A phenylalanine in a loop between a helix and a strand marks this site on the toxin component of a toxin-antitoxin system. Two strand arginines and the acidic N-terminal region also face the binder, an antibody Fv.

Target sequence: MDVSEALARLKFLMSHGQFQIVQRRSRMAMPVPVSLAKELVRQLTIKDFVKRERNRNNPLQFVWIFKTTDGQTYYIKFLFTEDYKKVIFISFHVDY

Starting design: VH: QVQLVQSGAEVKKPGASVKVSCKASGYTFLLAAINWMRQAPGQGLEWMGLIYPNSGKTKYADKFQGRVTFTLDTSISTAYMELSRLRSDDTAVYYCARDEDGGPFFAYWGQGTLVTVSS VL: DVVMTQSPLSLPVTLGQPASISCRSSQSLQVYKGNNLLHWYLQKPGQSPQLLIYKASTRASGVPDRFSGSGSGTDFTLKISRVEAEDVGVYYCMQELFSPYTFGQGTKLEIK

Structure prediction before any mutation:
């Protein structure tokens, strides 16, 4: 899966509600609201691509990293389930 | 030591098919896409497409769509490229190369397979 | 398809002198700030291509530091600070941002 395919699949799954945003208990900062997350994903372009890397916990999966700005810069890190029917956001937060 | 070892040179007639193999070693075969390129004599490099070993999903450059098929035998860590309805302008060296984790910048290439199409 | 245009196509160089190869893309290859999905390969006579530079400016493993890459957007340069006999071959740029991935025409580097 190349960058353009990954971005298209992300947008498709997000628009069809097939996503999960992982929440970390050790973070006390306000999470990104789902409505904002949807808007940020909608505005993503190939120009926002940072890198692809292998998931440390499952080396058969790629992890995709994007950054985009809407008043603040947001760090967006996600992977697809093995069947590519759902996207899991590992990180979705303001990038300081 | 990552290695991609390709099958030997082939001579074919117009209208025939050719199947080139690419045997991978030194890494986990399922983890990296196999890309196929070709180079006609005295010409530059041309990307033909790729296959993902973990899913079997393929992507073909439009120019080759309908004539090229990528397949795998994961039990022997081998990728195959089959090109059908050969023409004389398909005479080229065919290369396999694998993706890197960070993207399709090809650090490892096979040695190339010369396919000659002549009457 | 994204067209990659190299210049010069033929580059005769005196041993020990610098060399510079230009690659121009018909579309911007820039992604997030500072990253460009542009790669350089060297094909020595009779060999498979070998990766020199990836993502515009990062040297591949084992590549001497006399090779450097620069540029962004649509304009990219490969530089060799001091050409050696082993640098002879054809240099290709390649873009990975848009499918199909496309290569430049090649620049043949020769020793004068």

Nothing here is measured in a binding experiment; structures and outcomes alike are computed. Numbering is sequential along each chain rather than by an antibody scheme. Binder residues are labelled heavy-chain or light-chain, and all others belong to the target.

## Mutant 1

Heavy-chain L to W at position 31 is paired with light-chain Y to F at position 32. The leucine lies against R54, P59 and L60, and the tyrosine against D48, V50 and K67. Introduce both and predicted binding declines. No reliable pose emerges, and neither substitution can be blamed alone.

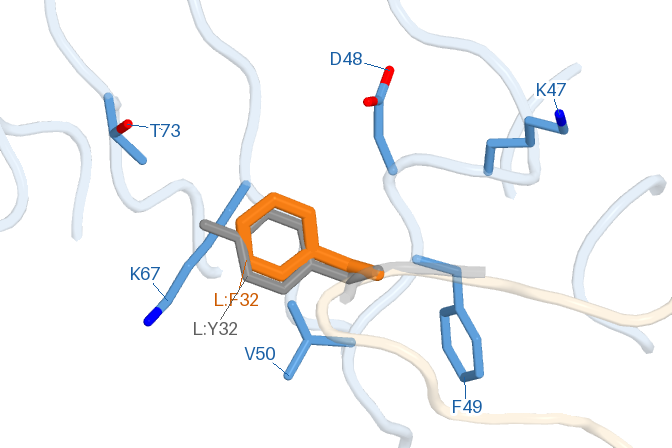
Light-chain Y to F at position 32 near D48, V50 and K67, with the old side chain gray, the new one orange and target residues blue. Only one of the repeated predictions is pictured each time, with dashes for its possible hydrogen bonds; some don't hold up in repeat predictions, and the text doesn't count them.

## Mutant 2

Heavy-chain D to Q at position 99 replaces a salt-bridge partner of R52, while light-chain L to Y at position 37 alters a contact with F49. Modelled binding is impaired. The pose is uncertain, and either lost charge or added bulk could be responsible.

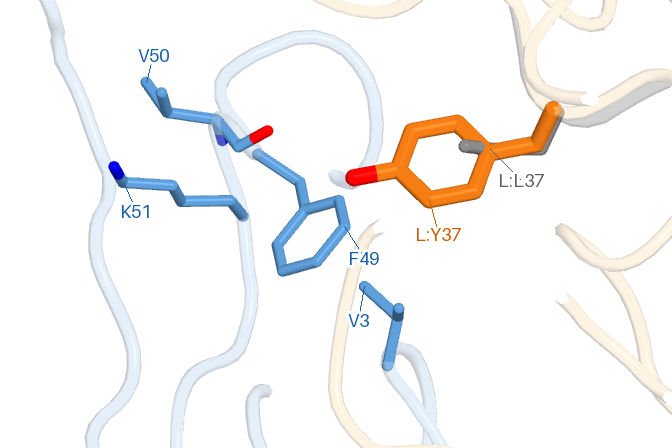
Light-chain L to Y at position 37 near V3 and F49, overlaid on the earlier pose.

## Mutant 3

The substitutions are heavy-chain G to Y at position 103 and light-chain F to K at position 98. The glycine grazes R52, and the phenylalanine has no consistent target contact. Modelled together, they appear to enhance binding greatly, and both carry forward.

The new tyrosine rests against R52 and hydrogen-bonds to its backbone, while the lysine only brushes D2 and S4. Backbone hydrogen bonds form from heavy-chain G102 to R52 and from light-chain L97 to S4, and light-chain Y101 meets D2. Heavy-chain D99 and E100 lose their bonds to R52, and heavy-chain D101 its packing against R54. An aromatic ring suits arginine, but the credit cannot be divided between the substitutions.

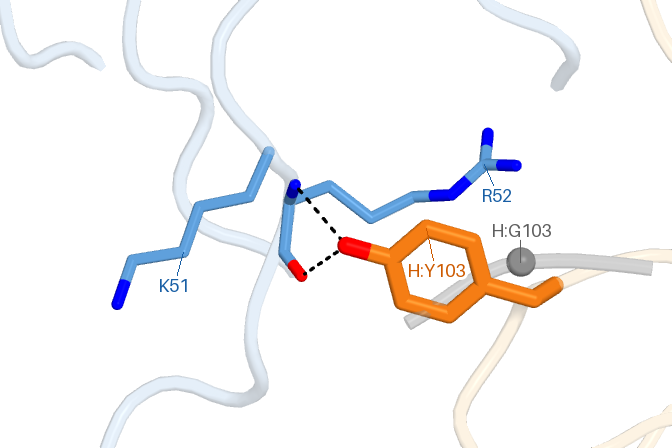
Heavy-chain G to Y at position 103 beside K51 and R52.

## Mutant 4

Light-chain K to H at position 98 replaces the lysine skimming D2 and S4. The predicted effect is strongly unfavorable relative to the best design so far. The complex has no dependable pose. Histidine is shorter and mostly neutral, so it may forfeit an attraction to acidic D2.

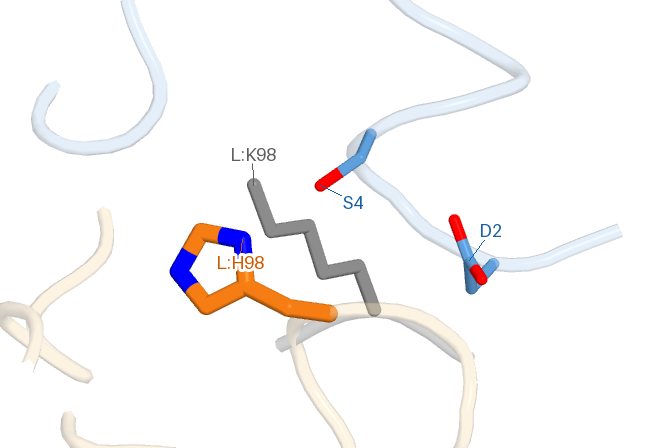
Light-chain K to H at position 98 near D2 and S4, overlaid on the earlier pose.

## Mutant 5

Light-chain V to A at position 31 trims a side chain touching I46 and F49. The calculation suggests better binding, and the alanine is kept. It touches only F49, while light-chain N35 gains a hydrogen bond to the V50 backbone. A smaller residue may let the loop settle closer to the target strand.

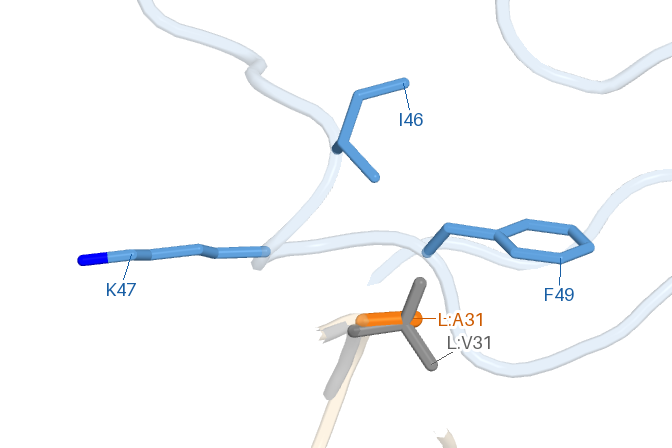
Light-chain V to A at position 31 beside I46, K47 and F49.

## Mutant 6

Light-chain K to H at position 98, at the fringe of D2 and S4, recurs with the alanine in place. Make this substitution and predicted binding falls sharply. Again the pose is unresolved, consistent with a preference for positive charge here.

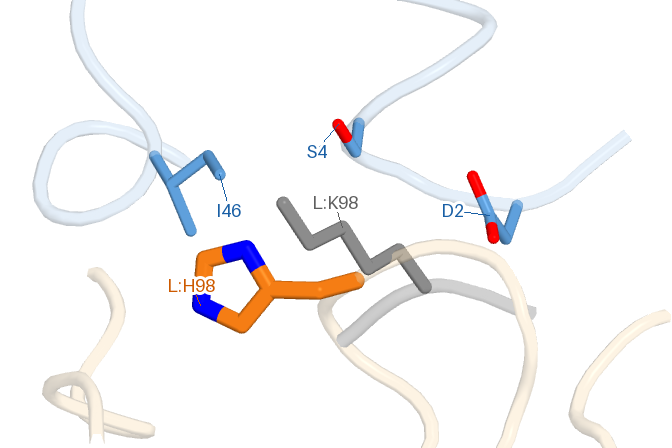
Light-chain K to H at position 98 with D2, S4 and I46.

## Mutant 7

Light-chain Q to W at position 30 enlarges a residue in faint contact with I46 and K47. Computed binding is severely impaired. The tryptophan does lie against K47, so the contacts leave the loss unexplained.

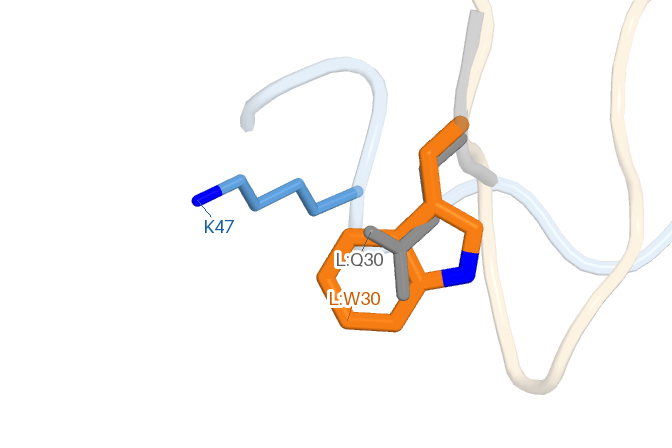
Light-chain Q to W at position 30 beside K47.

## Mutant 8

Heavy-chain G to T at position 102 accompanies light-chain Y to F at position 32. The glycine backbone bonds to R52, and the tyrosine backbone to K47 and F49. In the model, the pair appears to weaken binding greatly, with no settled pose. Threonine may strain the loop, or the tyrosine hydroxyl may matter; neither substitution is tested alone.

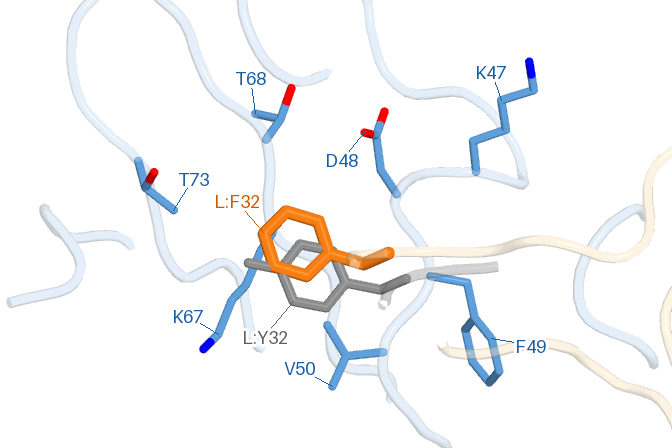
Light-chain Y to F at position 32 among K47, D48, F49, V50 and K67.

## Mutant 9

Light-chain A to Q at position 31 lengthens the side chain resting on F49. The expected effect on binding is highly unfavorable. The antibody cannot be placed with confidence. Since alanine also outranks valine, space here is probably tight.

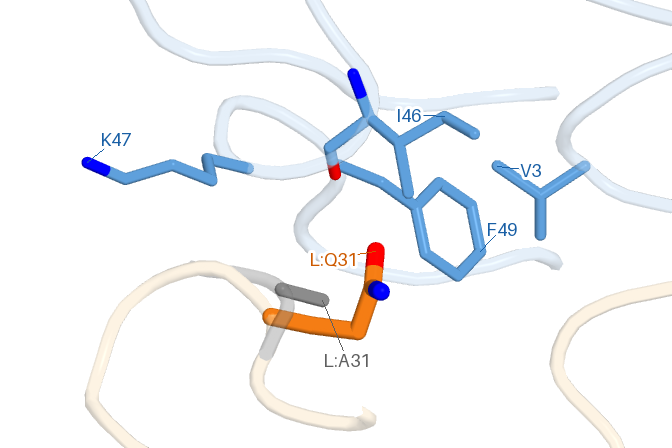
Light-chain A to Q at position 31 near I46, K47 and F49.

## Mutant 10

Light-chain A to E at position 31 brings a charge to the same F49 contact. The prediction suggests much poorer binding and offers no trustworthy pose. Neutral glutamine also fares badly, so size or polarity is a likelier cause than charge alone.

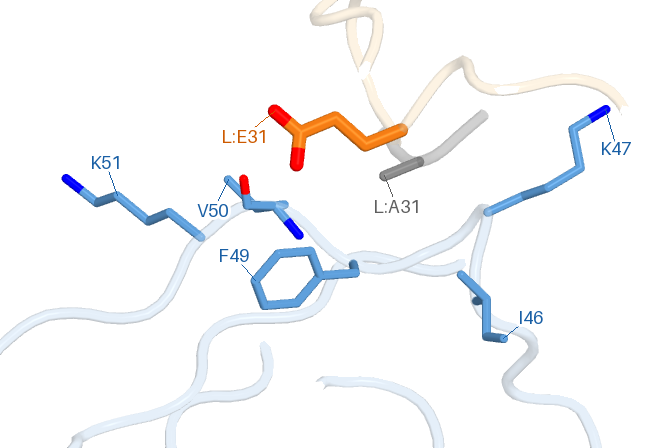
Light-chain A to E at position 31 near I46, F49 and V50.

## Mutant 11

Light-chain L to F at position 37 changes another neighbor of F49. Introduce the ring and the result is a steep decline in predicted binding. The pose is indeterminate, but a rigid aromatic may not fit where leucine does, which would also agree with the tyrosine in mutant 2.

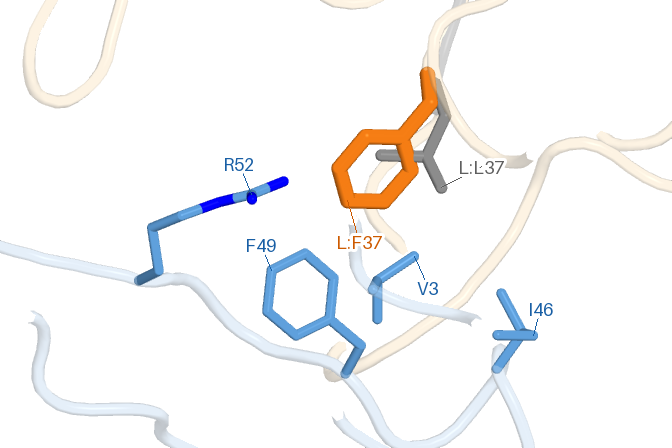
Light-chain L to F at position 37 near F49 and R52, overlaid on the earlier pose.

## Mutant 12

Heavy-chain L to D at position 31 replaces a leucine that sits against P59 and L60 and bonds to R54 through its backbone. Predicted binding is heavily impaired.

Aspartate keeps the backbone bond but loses both nonpolar contacts. Hydrogen bonds from heavy-chain G102 to R52 and light-chain Y101 to D2 disappear, although light-chain S99 gains one to D2. Despite the nearby arginine, this patch seems to need a hydrophobic partner.

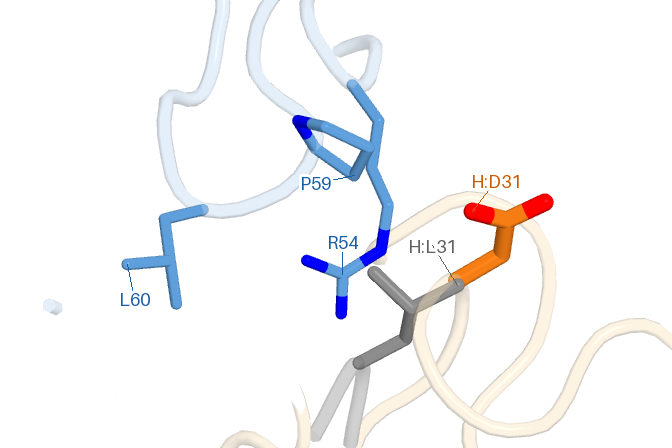
Heavy-chain L to D at position 31 beside R54, P59 and L60.

## Mutant 13

Heavy-chain A to Y at position 32 enlarges a residue with no lasting target contact. As modelled, it appears to enhance binding, and it joins the best design so far. The tyrosine only just reaches R54, but heavy-chain D101 regains its packing against that arginine. The ring may act indirectly by steadying its neighbors.

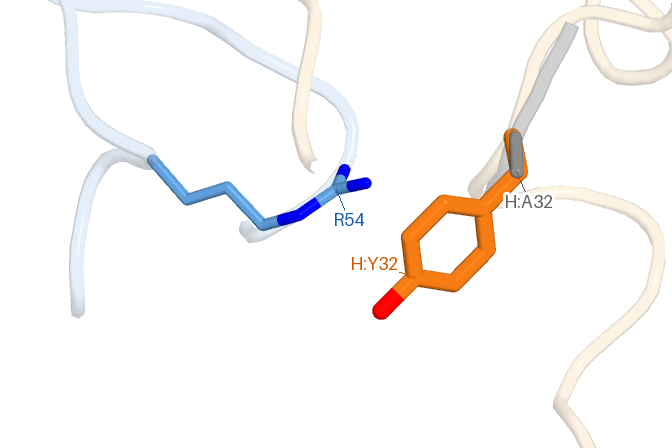
Heavy-chain A to Y at position 32 beside R54.

## Mutant 14

Light-chain Y to T at position 32 removes the ring that spans D48, V50 and K67. The computed effect on binding is unfavorable. Threonine retains the backbone pairing with K47 and F49, adds a hydrogen bond to the F49 backbone and touches F49 and V50. Losing D48 and K67 probably outweighs those gains.

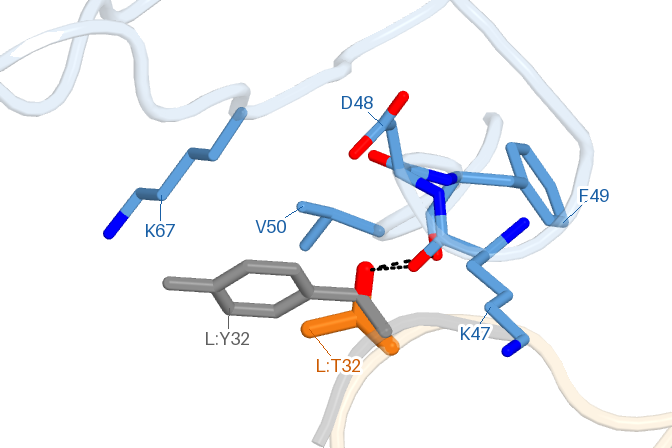
Light-chain Y to T at position 32 among K47, D48, F49, V50 and K67.

## Mutant 15

Light-chain L to I at position 37 comes with light-chain S to N at position 99. The leucine contacts F49, and the serine backbone bonds to D2. Modelling suggests far poorer binding, without a clear pose. Altered branching or crowding near D2 could each contribute.

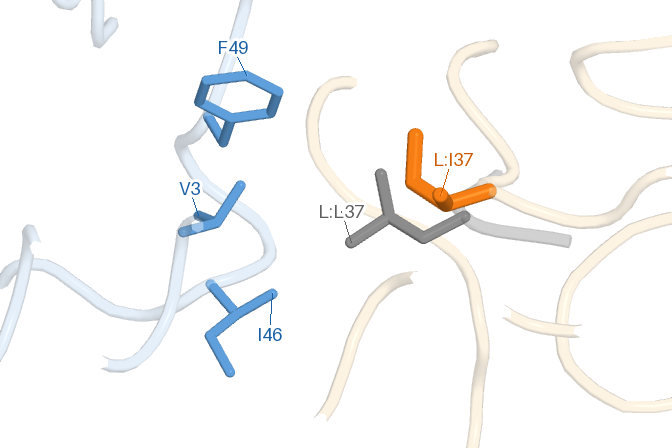
Light-chain L to I at position 37 near V3, I46 and F49.

## Final design

Mutant 13 ranks best overall, with a confidently modelled interface and far better predicted binding than the start. It carries heavy-chain A to Y at position 32 and G to Y at position 103, plus light-chain V to A at position 31 and F to K at position 98.

Final sequence: VH: QVQLVQSGAEVKKPGASVKVSCKASGYTFLLYAINWMRQAPGQGLEWMGLIYPNSGKTKYADKFQGRVTFTLDTSISTAYMELSRLRSDDTAVYYCARDEDGYPFFAYWGQGTLVTVSS VL: DVVMTQSPLSLPVTLGQPASISCRSSQSLQAYKGNNLLHWYLQKPGQSPQLLIYKASTRASGVPDRFSGSGSGTDFTLKISRVEAEDVGVYYCMQELKSPYTFGQGTKLEIK

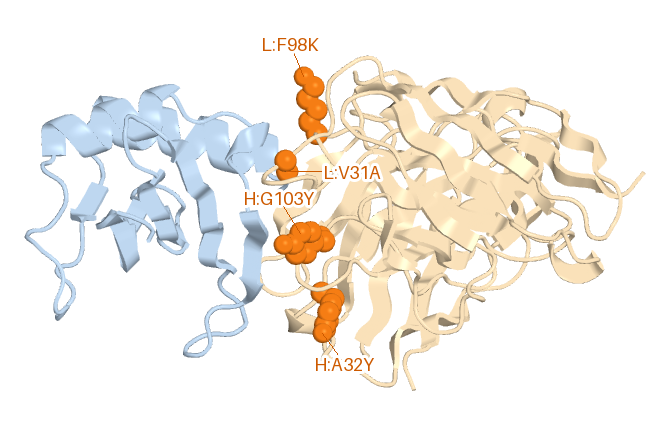
The final complex, with the target pale blue, the binder pale orange and side chains that differ from the start as orange spheres.

## What the target wants

Around F49, the predictions favor a small alanine at light-chain 31, leucine at light-chain 37, and a tyrosine at light-chain 32 that pairs with the target backbone and reaches D48 and K67.

At the arginines, the favored design holds R52 with heavy-chain G102 and Y103 and a salt bridge from light-chain E96. R54 pairs with acidic heavy-chain D101, with heavy-chain Y32 nearby, while hydrophobic heavy-chain L31 covers P59 and L60.

Toward the N-terminus, heavy-chain K59 bridges D2 and E5, and light-chain L97, S99 and Y101 supply hydrogen bonds. Lysine is preferred to histidine at light-chain 98 despite its slight contact.

The predictions argue against long polar residues at light-chain 31, aromatics at light-chain 37, tryptophan at light-chain 30, threonine at light-chain 32 and aspartate at heavy-chain 31.